Biochemist: What are the two sequences?

Structural biologist: The target is a bacterial ferric uptake regulation protein: MRHDAVIALLTRHGIQPSAQRVAVADYVLFTDEHPSADRVFAKVRKVLPVLSRATVYNTLNLLVRKGLLRELVLAEGKVVFDPKLERHHHFVDEATGRIFDVPWEALEVRKVTDLEDFEVAEYQVVLRGRRAQRRK

The starting binder is a nanobody: QVQLQESGGGLVQAGGSLRLSCAASGSTFRISYMGWYRQAPGKLRELVAAIIRNGITYYADSVKGRFTISRDNAKNTVYLQMNSLKAEDTAVYYCNAEYKRGGTDYSYWGQGTQVTVSS

Predicted complex (target, then binder):
Amino acid sequence: MRHDAVIALLTRHGIQPSAQRVAVADYVLFTDEHPSADRVFAKVRKVLPVLSRATVYNTLNLLVRKGLLRELVLAEGKVVFDPKLERHHHFVDEATGRIFDVPWEALEVRKVTDLEDFEVAEYQVVLRGRRAQRRK
Amino acid sequence: QVQLQESGGGLVQAGGSLRLSCAASGSTFRISYMGWYRQAPGKLRELVAAIIRNGITYYADSVKGRFTISRDNAKNTVYLQMNSLKAEDTAVYYCNAEYKRGGTDYSYWGQGTQVTVSS
Repeated sequence: MRHDAVIALLTRHGIQPSAQRVAVADYVLFTDEHPSADRVFAKVRKVLPVLSRATVYNTLNLLVRKGLLRELVLAEGKVVFDPKLERHHHFVDEATGRIFDVPWEALEVRKVTDLEDFEVAEYQVVLRGRRAQRRK
Repeated sequence: QVQLQESGGGLVQAGGSLRLSCAASGSTFRISYMGWYRQAPGKLRELVAAIIRNGITYYADSVKGRFTISRDNAKNTVYLQMNSLKAEDTAVYYCNAEYKRGGTDYSYWGQGTQVTVSS
């Protein structure tokens, strides 16, 4: 049962598994979406009406700090959350606002390790544009 | 619709090893959670190990360091490698998979495979 696994994961990482925290984690860790904190709140309060926005932000930040969730900062400071921990890139469809995963191997970023002044720990590419119509 | 089939159970002496397999068939592309549970006679079913869609794993304290869960997405199969088996590991082992469709969570269980550890 997914719910049991969520409780166990939170507990192992030192997060007390309150009903609100479990509900937030159950949504965000298993979603295919890249939700903002407001999107997480809107989705989870449908099943847990007593949910507070403060608990949502606190829980999301805890999950990021514990390595269970990634935070992605988009253009204009918009922040979304990504449960996919494997490295990948993103495409933002500006017509719809949808975010798509782009496989890491689909793009090549050259000379990242050649930057003499920096020890690069990670990088990612955010592509912006409009989704192509495949049958064209 | 998902069907799950466990295999690899059997009788083994304490200290031995077994590898359980759970093959998923049907509409498997949306499975976000796969876990192994076990149930000894007269006891509640308990979570043993789990792997979620993005590779996060969980192990019960009683099996950590001895059991390893892994997933082969190409074969839609999850494995439980069970090493250093103890008598208290004797149980029926069940595979569980869950996926989300239209905002609804669906849960599927296999029929179970018996693991018996003799002293």

Numbering is sequential along each chain, with no antibody scheme. All structures and binding effects here are computed by a model rather than measured.

Biochemist: Where does the nanobody sit?

Structural biologist: It covers the target's Met1 and the helix carrying Arg2, Ala5, Ala8, Leu9 and Arg12. The site extends to the target's Phe30 and Asp32 and to loop residues Leu68, Pro83 and Leu85. All three CDRs and part of the framework take part.

Biochemist: The first step pairs Tyr33→Ile in CDR1 with Ala50→Ser in CDR2. What happens?

Structural biologist: Predicted affinity decreases sharply, and the starting sequence remains the working design. Tyr33 lies against the target's Met1, Arg2, Ala5 and Phe30, while Ala50 only grazes Ala5. The variant cannot be placed reliably. Losing the broad aromatic ring is a plausible cause, though the serine may contribute.

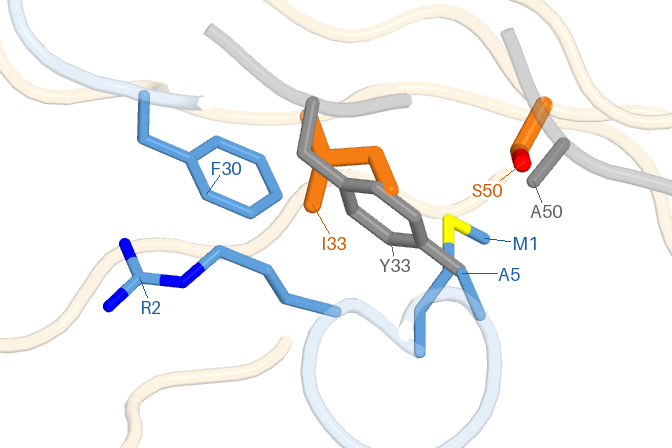
Tyr33→Ile and Ala50→Ser near target Met1, Arg2, Ala5 and Phe30, with old side chains gray, new ones orange and target residues blue. Dashes in these pictures mark polar contacts in a single prediction; some don't hold up in repeat predictions, and the text doesn't count them.

Biochemist: What about Ile56→Leu with Thr57→Ser, both in CDR2?

Structural biologist: The pair is predicted to be beneficial and enters the working design. Leu56 keeps isoleucine's hydrophobic contacts with the target's Leu9 and Leu68, though not Leu85. Ser57 gives up threonine's faint touch on Leu9, and the binder's Asp105 loses its salt bridge to target Arg2. These contacts don't explain the gain.

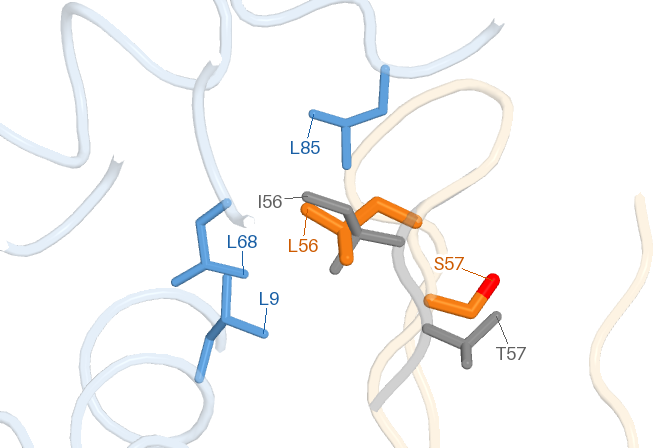
Ile56→Leu and Thr57→Ser beside target Leu9, Leu68 and Leu85.

Biochemist: And Asn96→Asp in CDR3?

Structural biologist: Predicted affinity increases, so Asp96 is carried forward. Both residues hydrogen-bond to the backbone of the target's Met1, but aspartate adds a negative charge, which may suit the positive amino terminus there. Among other shifts, the bridge from binder Asp105 to target Arg2 returns.

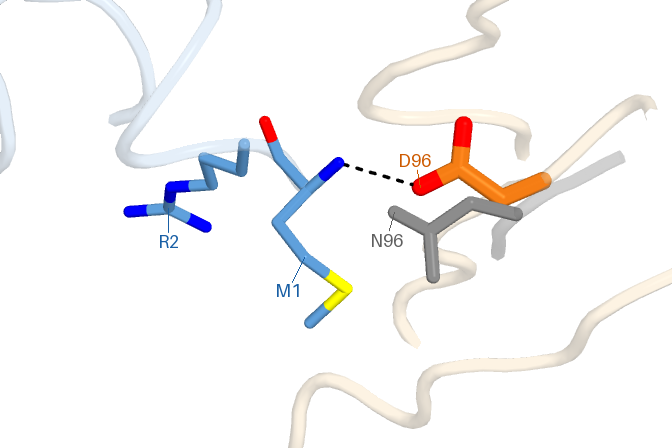
Asn96→Asp with target Met1 and Arg2.

Biochemist: How does Tyr59→Asn in CDR2 fare?

Structural biologist: It outperforms the working design in silico and is kept. Position 59 hydrogen-bonds to the target's Arg12 through its own backbone, with either side chain. The contacts therefore offer no reason for the improvement.

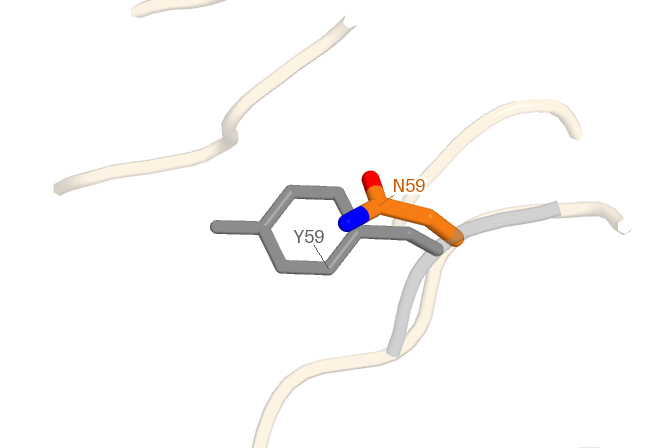
Tyr59→Asn, with no target residue close enough to be drawn.

Biochemist: Next, Ser32→Asn in CDR1 and Lys100→Arg in CDR3?

Structural biologist: Together they are predicted to be beneficial, and both stay. Asn32 rests against the target's Phe30, as serine does. Arg100, like lysine, sits near the positive target Arg2, but adds a hydrogen bond to Phe30's backbone and a salt bridge to target Asp32. The binder's Glu98 also trades a backbone hydrogen bond with Arg2 for a salt bridge. Arginine's branched, charged tip could explain the gain, but neither mutation is tested alone.

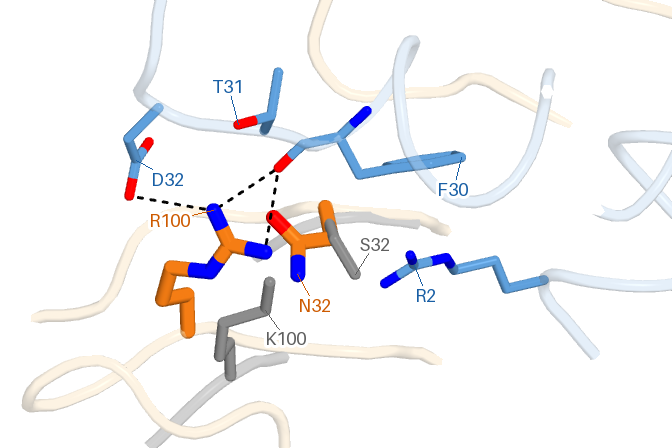
Lys100→Arg and Ser32→Asn near target Arg2, Phe30, Thr31 and Asp32.

Biochemist: What do Ala50→Val in CDR2 and Asp105→Gln in CDR3 do?

Structural biologist: Predicted affinity decreases, and neither is kept. Valine makes fuller contact with the target's Ala5, but neutral glutamine replaces the salt bridge to target Arg2 with a glancing touch. The binder's Arg100 also loses its hydrogen bond to target Phe30. Added bulk, lost charge or both could be responsible.

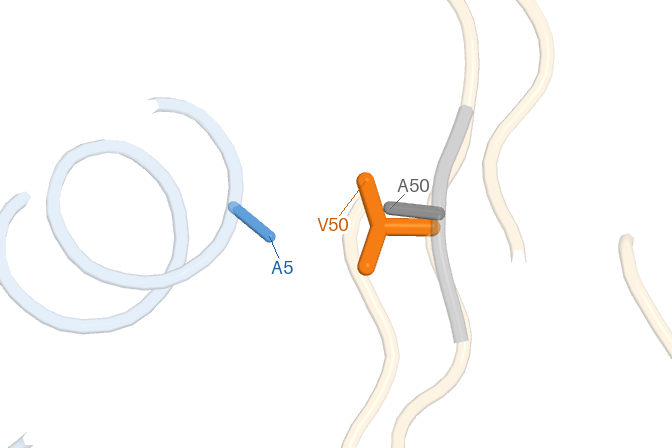
Ala50→Val next to target Ala5.

Biochemist: And Tyr33→Arg with Glu98→Arg in CDR3?

Structural biologist: This is predicted to be strongly deleterious, so the working design stands. Tyr33 covers the target's Met1, Arg2 and Ala5 and hydrogen-bonds to Met1's backbone, while Glu98 pairs with Arg2. The variant has no dependable binding position. Its arginines would probably be repelled by Arg2 and the amino terminus, and the ring is gone too.

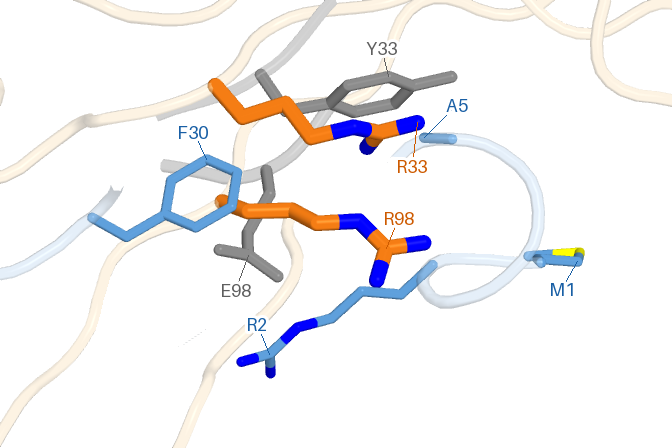
Tyr33→Arg and Glu98→Arg with target Met1, Arg2, Ala5 and Phe30.

Biochemist: What of Arg30→His in CDR1 with Tyr58→Ser in CDR2?

Structural biologist: The pair is predicted to be neutral and is not adopted. His30 drops arginine's salt bridge to target Asp32, while Ser58 still touches the target's Ala8, Leu9 and Arg12. The backbone hydrogen bond to Arg12 moves from binder Asn59 to Ser57, and binder Asp61 loses its bridge to Arg12. Neither original side chain seems essential, though opposing effects could cancel.

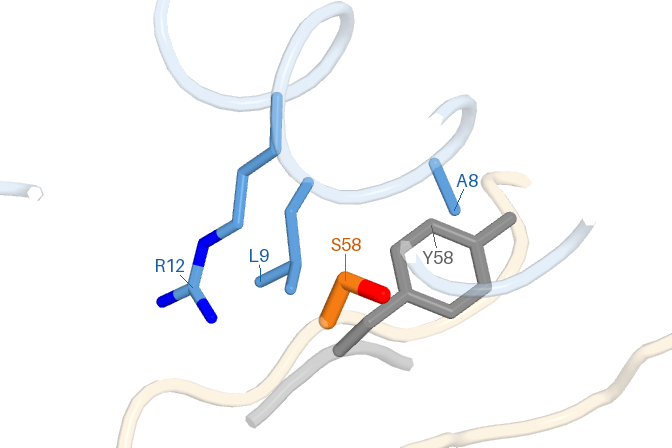
Tyr58→Ser beside target Ala8, Leu9 and Arg12.

Biochemist: Then Tyr33→Gly with Tyr58→Arg?

Structural biologist: The variant underperforms badly in silico and is discarded. The tyrosines' contacts along the target's first helix give way to no trustworthy arrangement. Glycine leaves nothing to cover the target's Met1, Arg2 and Ala5, and Arg58 would bring positive charge near target Arg12. Either could hurt.

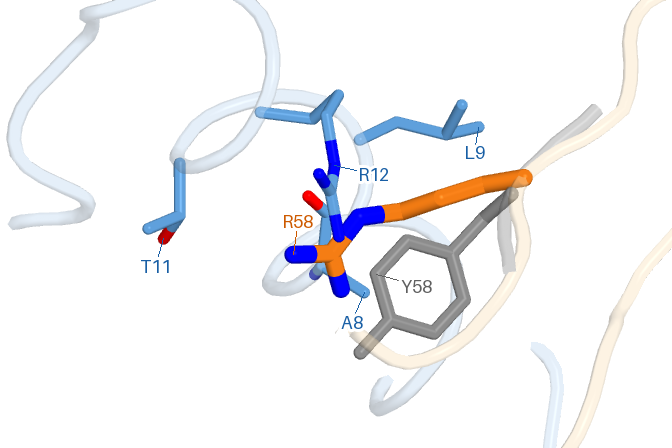
Tyr58→Arg, laid onto the earlier design's pose, with target Ala8, Leu9, Thr11 and Arg12.

Biochemist: What does Asp96→Ile do?

Structural biologist: Predicted affinity decreases steeply, so aspartate stays. Isoleucine touches the target's Met1, but its side chain cannot hydrogen-bond to the backbone, and binder Tyr33 loses its bond there too. With aspartate ahead of asparagine and isoleucine far behind aspartate, this position appears to need a hydrogen-bond acceptor, preferably charged.

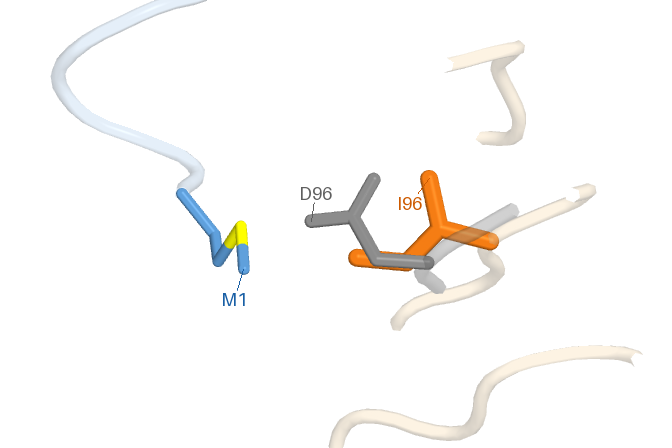
Asp96→Ile at target Met1.

Biochemist: How about Ile52→Tyr in CDR2?

Structural biologist: It is predicted to be highly deleterious and is dropped. Isoleucine nestles against the target's Leu9 and Phe30. Tyrosine keeps Leu9 and gains Ala5, including a hydrogen bond to its backbone, but leaves Phe30. The binder's Asn54 also loses its bond to target Pro83. The ring is probably too large for this hydrophobic spot.

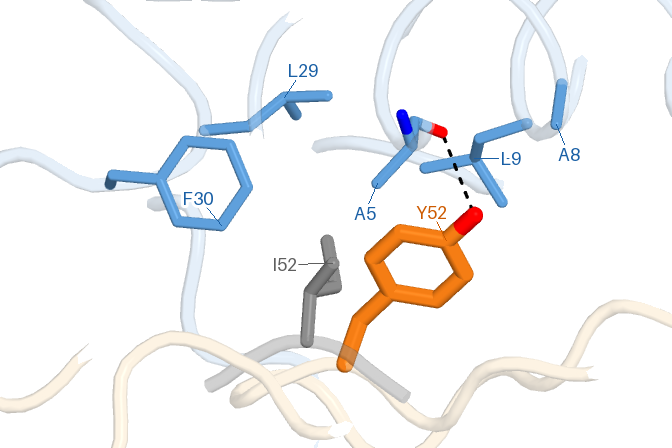
Ile52→Tyr among target Ala5, Ala8, Leu9, Leu29 and Phe30.

Biochemist: And Asn54→Thr, in the same loop?

Structural biologist: That underperforms in silico, so asparagine remains. Asn54 hydrogen-bonds to the backbones of the target's Leu68 and Pro83 and touches Leu85, whereas threonine merely leans on Pro83. The binder's Arg53 and Arg100 also lose their bonds to target Phe30. The shorter side chain presumably cannot span the loops as the amide does.

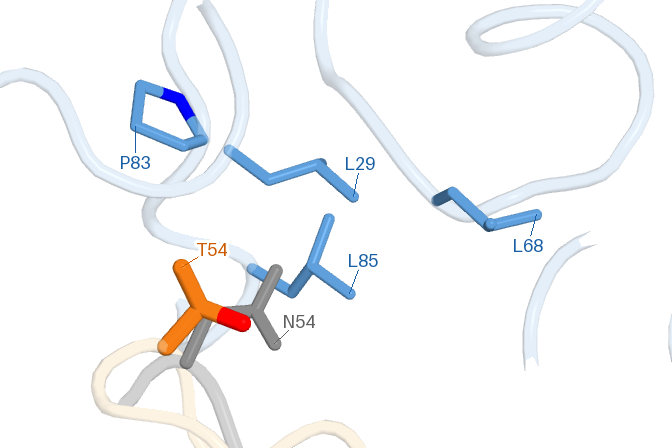
Asn54→Thr with target Leu29, Leu68, Pro83 and Leu85.

Biochemist: What happens with Ala50→Ile?

Structural biologist: Predicted affinity decreases, and alanine is retained. Isoleucine reaches the target's Ala5 and Leu9, where alanine just brushes Ala5. However, binder Leu47 loses contact with target Asp4, and binder Arg53 with target Phe30. Extra bulk may displace neighboring contacts, which would also fit the valine variant.

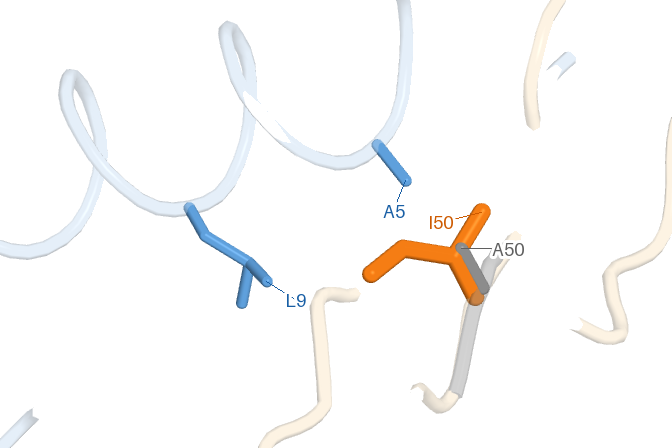
Ala50→Ile beside target Ala5 and Leu9.

Biochemist: And Tyr58→Leu with Asp105→Arg?

Structural biologist: The predicted effect is severely deleterious, and both are rejected. Leu58 keeps the target's Ala8 and Leu9 but swaps Arg12 for Ala5. Arg105 finds a salt bridge to target Asp26, yet puts a like charge beside target Arg2, aspartate's former partner. Binder Asn54 also loses its bond to target Leu68. Charge reversal is a likely cause, but leucine's share is unresolved.

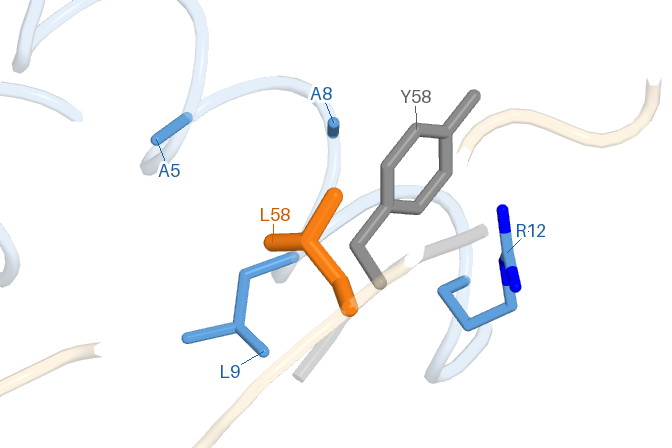
Tyr58→Leu near target Ala5, Ala8, Leu9 and Arg12.

Biochemist: What about the binder's Asn32→Tyr?

Structural biologist: It underperforms in silico, leaving the working design unchanged. Both side chains contact the target's Phe30, but with tyrosine the binder's Arg100 loses its links to Phe30's backbone and target Asp32. The ring may crowd that arginine out.

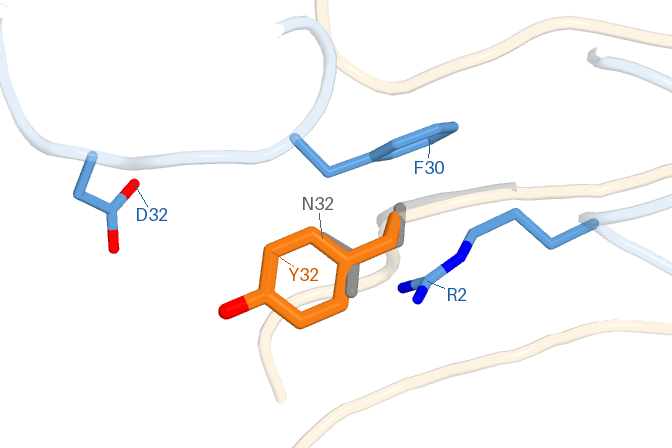
Asn32→Tyr with target Arg2, Phe30 and Asp32.

Biochemist: Which design comes out best overall?

Structural biologist: The one carrying Ser32→Asn, Ile56→Leu, Thr57→Ser, Tyr59→Asn, Asn96→Asp and Lys100→Arg. It far outperforms the start in silico, with a confidently predicted interface: QVQLQESGGGLVQAGGSLRLSCAASGSTFRINYMGWYRQAPGKLRELVAAIIRNGLSYNADSVKGRFTISRDNAKNTVYLQMNSLKAEDTAVYYCDAEYRRGGTDYSYWGQGTQVTVSS

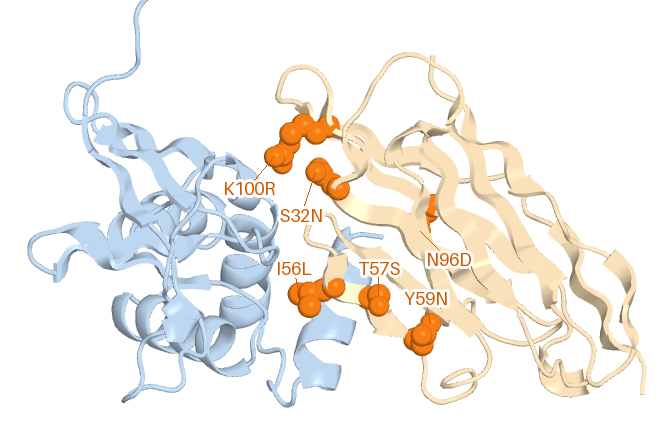
The whole final complex, with the target pale blue, the binder pale orange and side chains that differ from the start as orange spheres.

Biochemist: So what does this target want from a binder?

Structural biologist: The predictions favor acidic side chains around the target's Met1 and Arg2: binder Asp96, supported on its own, and probably Glu98 and Asp105. Tyr33 belongs there too, as every variant replacing it loses a reliable pose, though always alongside another mutation.

Around the target's Leu9, Phe30 and Leu68, they favor moderate aliphatic residues, binder Ile52 and Leu56, with a small Ala50 nearby. Binder Asn54 supplies an amide for the target's loop backbones, and binder Arg53 and Arg100 suit target Asp32. The binder's Ser57 and Asn59 come with predicted gains that the contacts leave unexplained.

The predictions argue against turning the binder's acids near Arg2 into arginines, a hydrophobic residue at binder position 96, and extra bulk at its positions 32, 50 and 52, even where a larger side chain makes new contacts.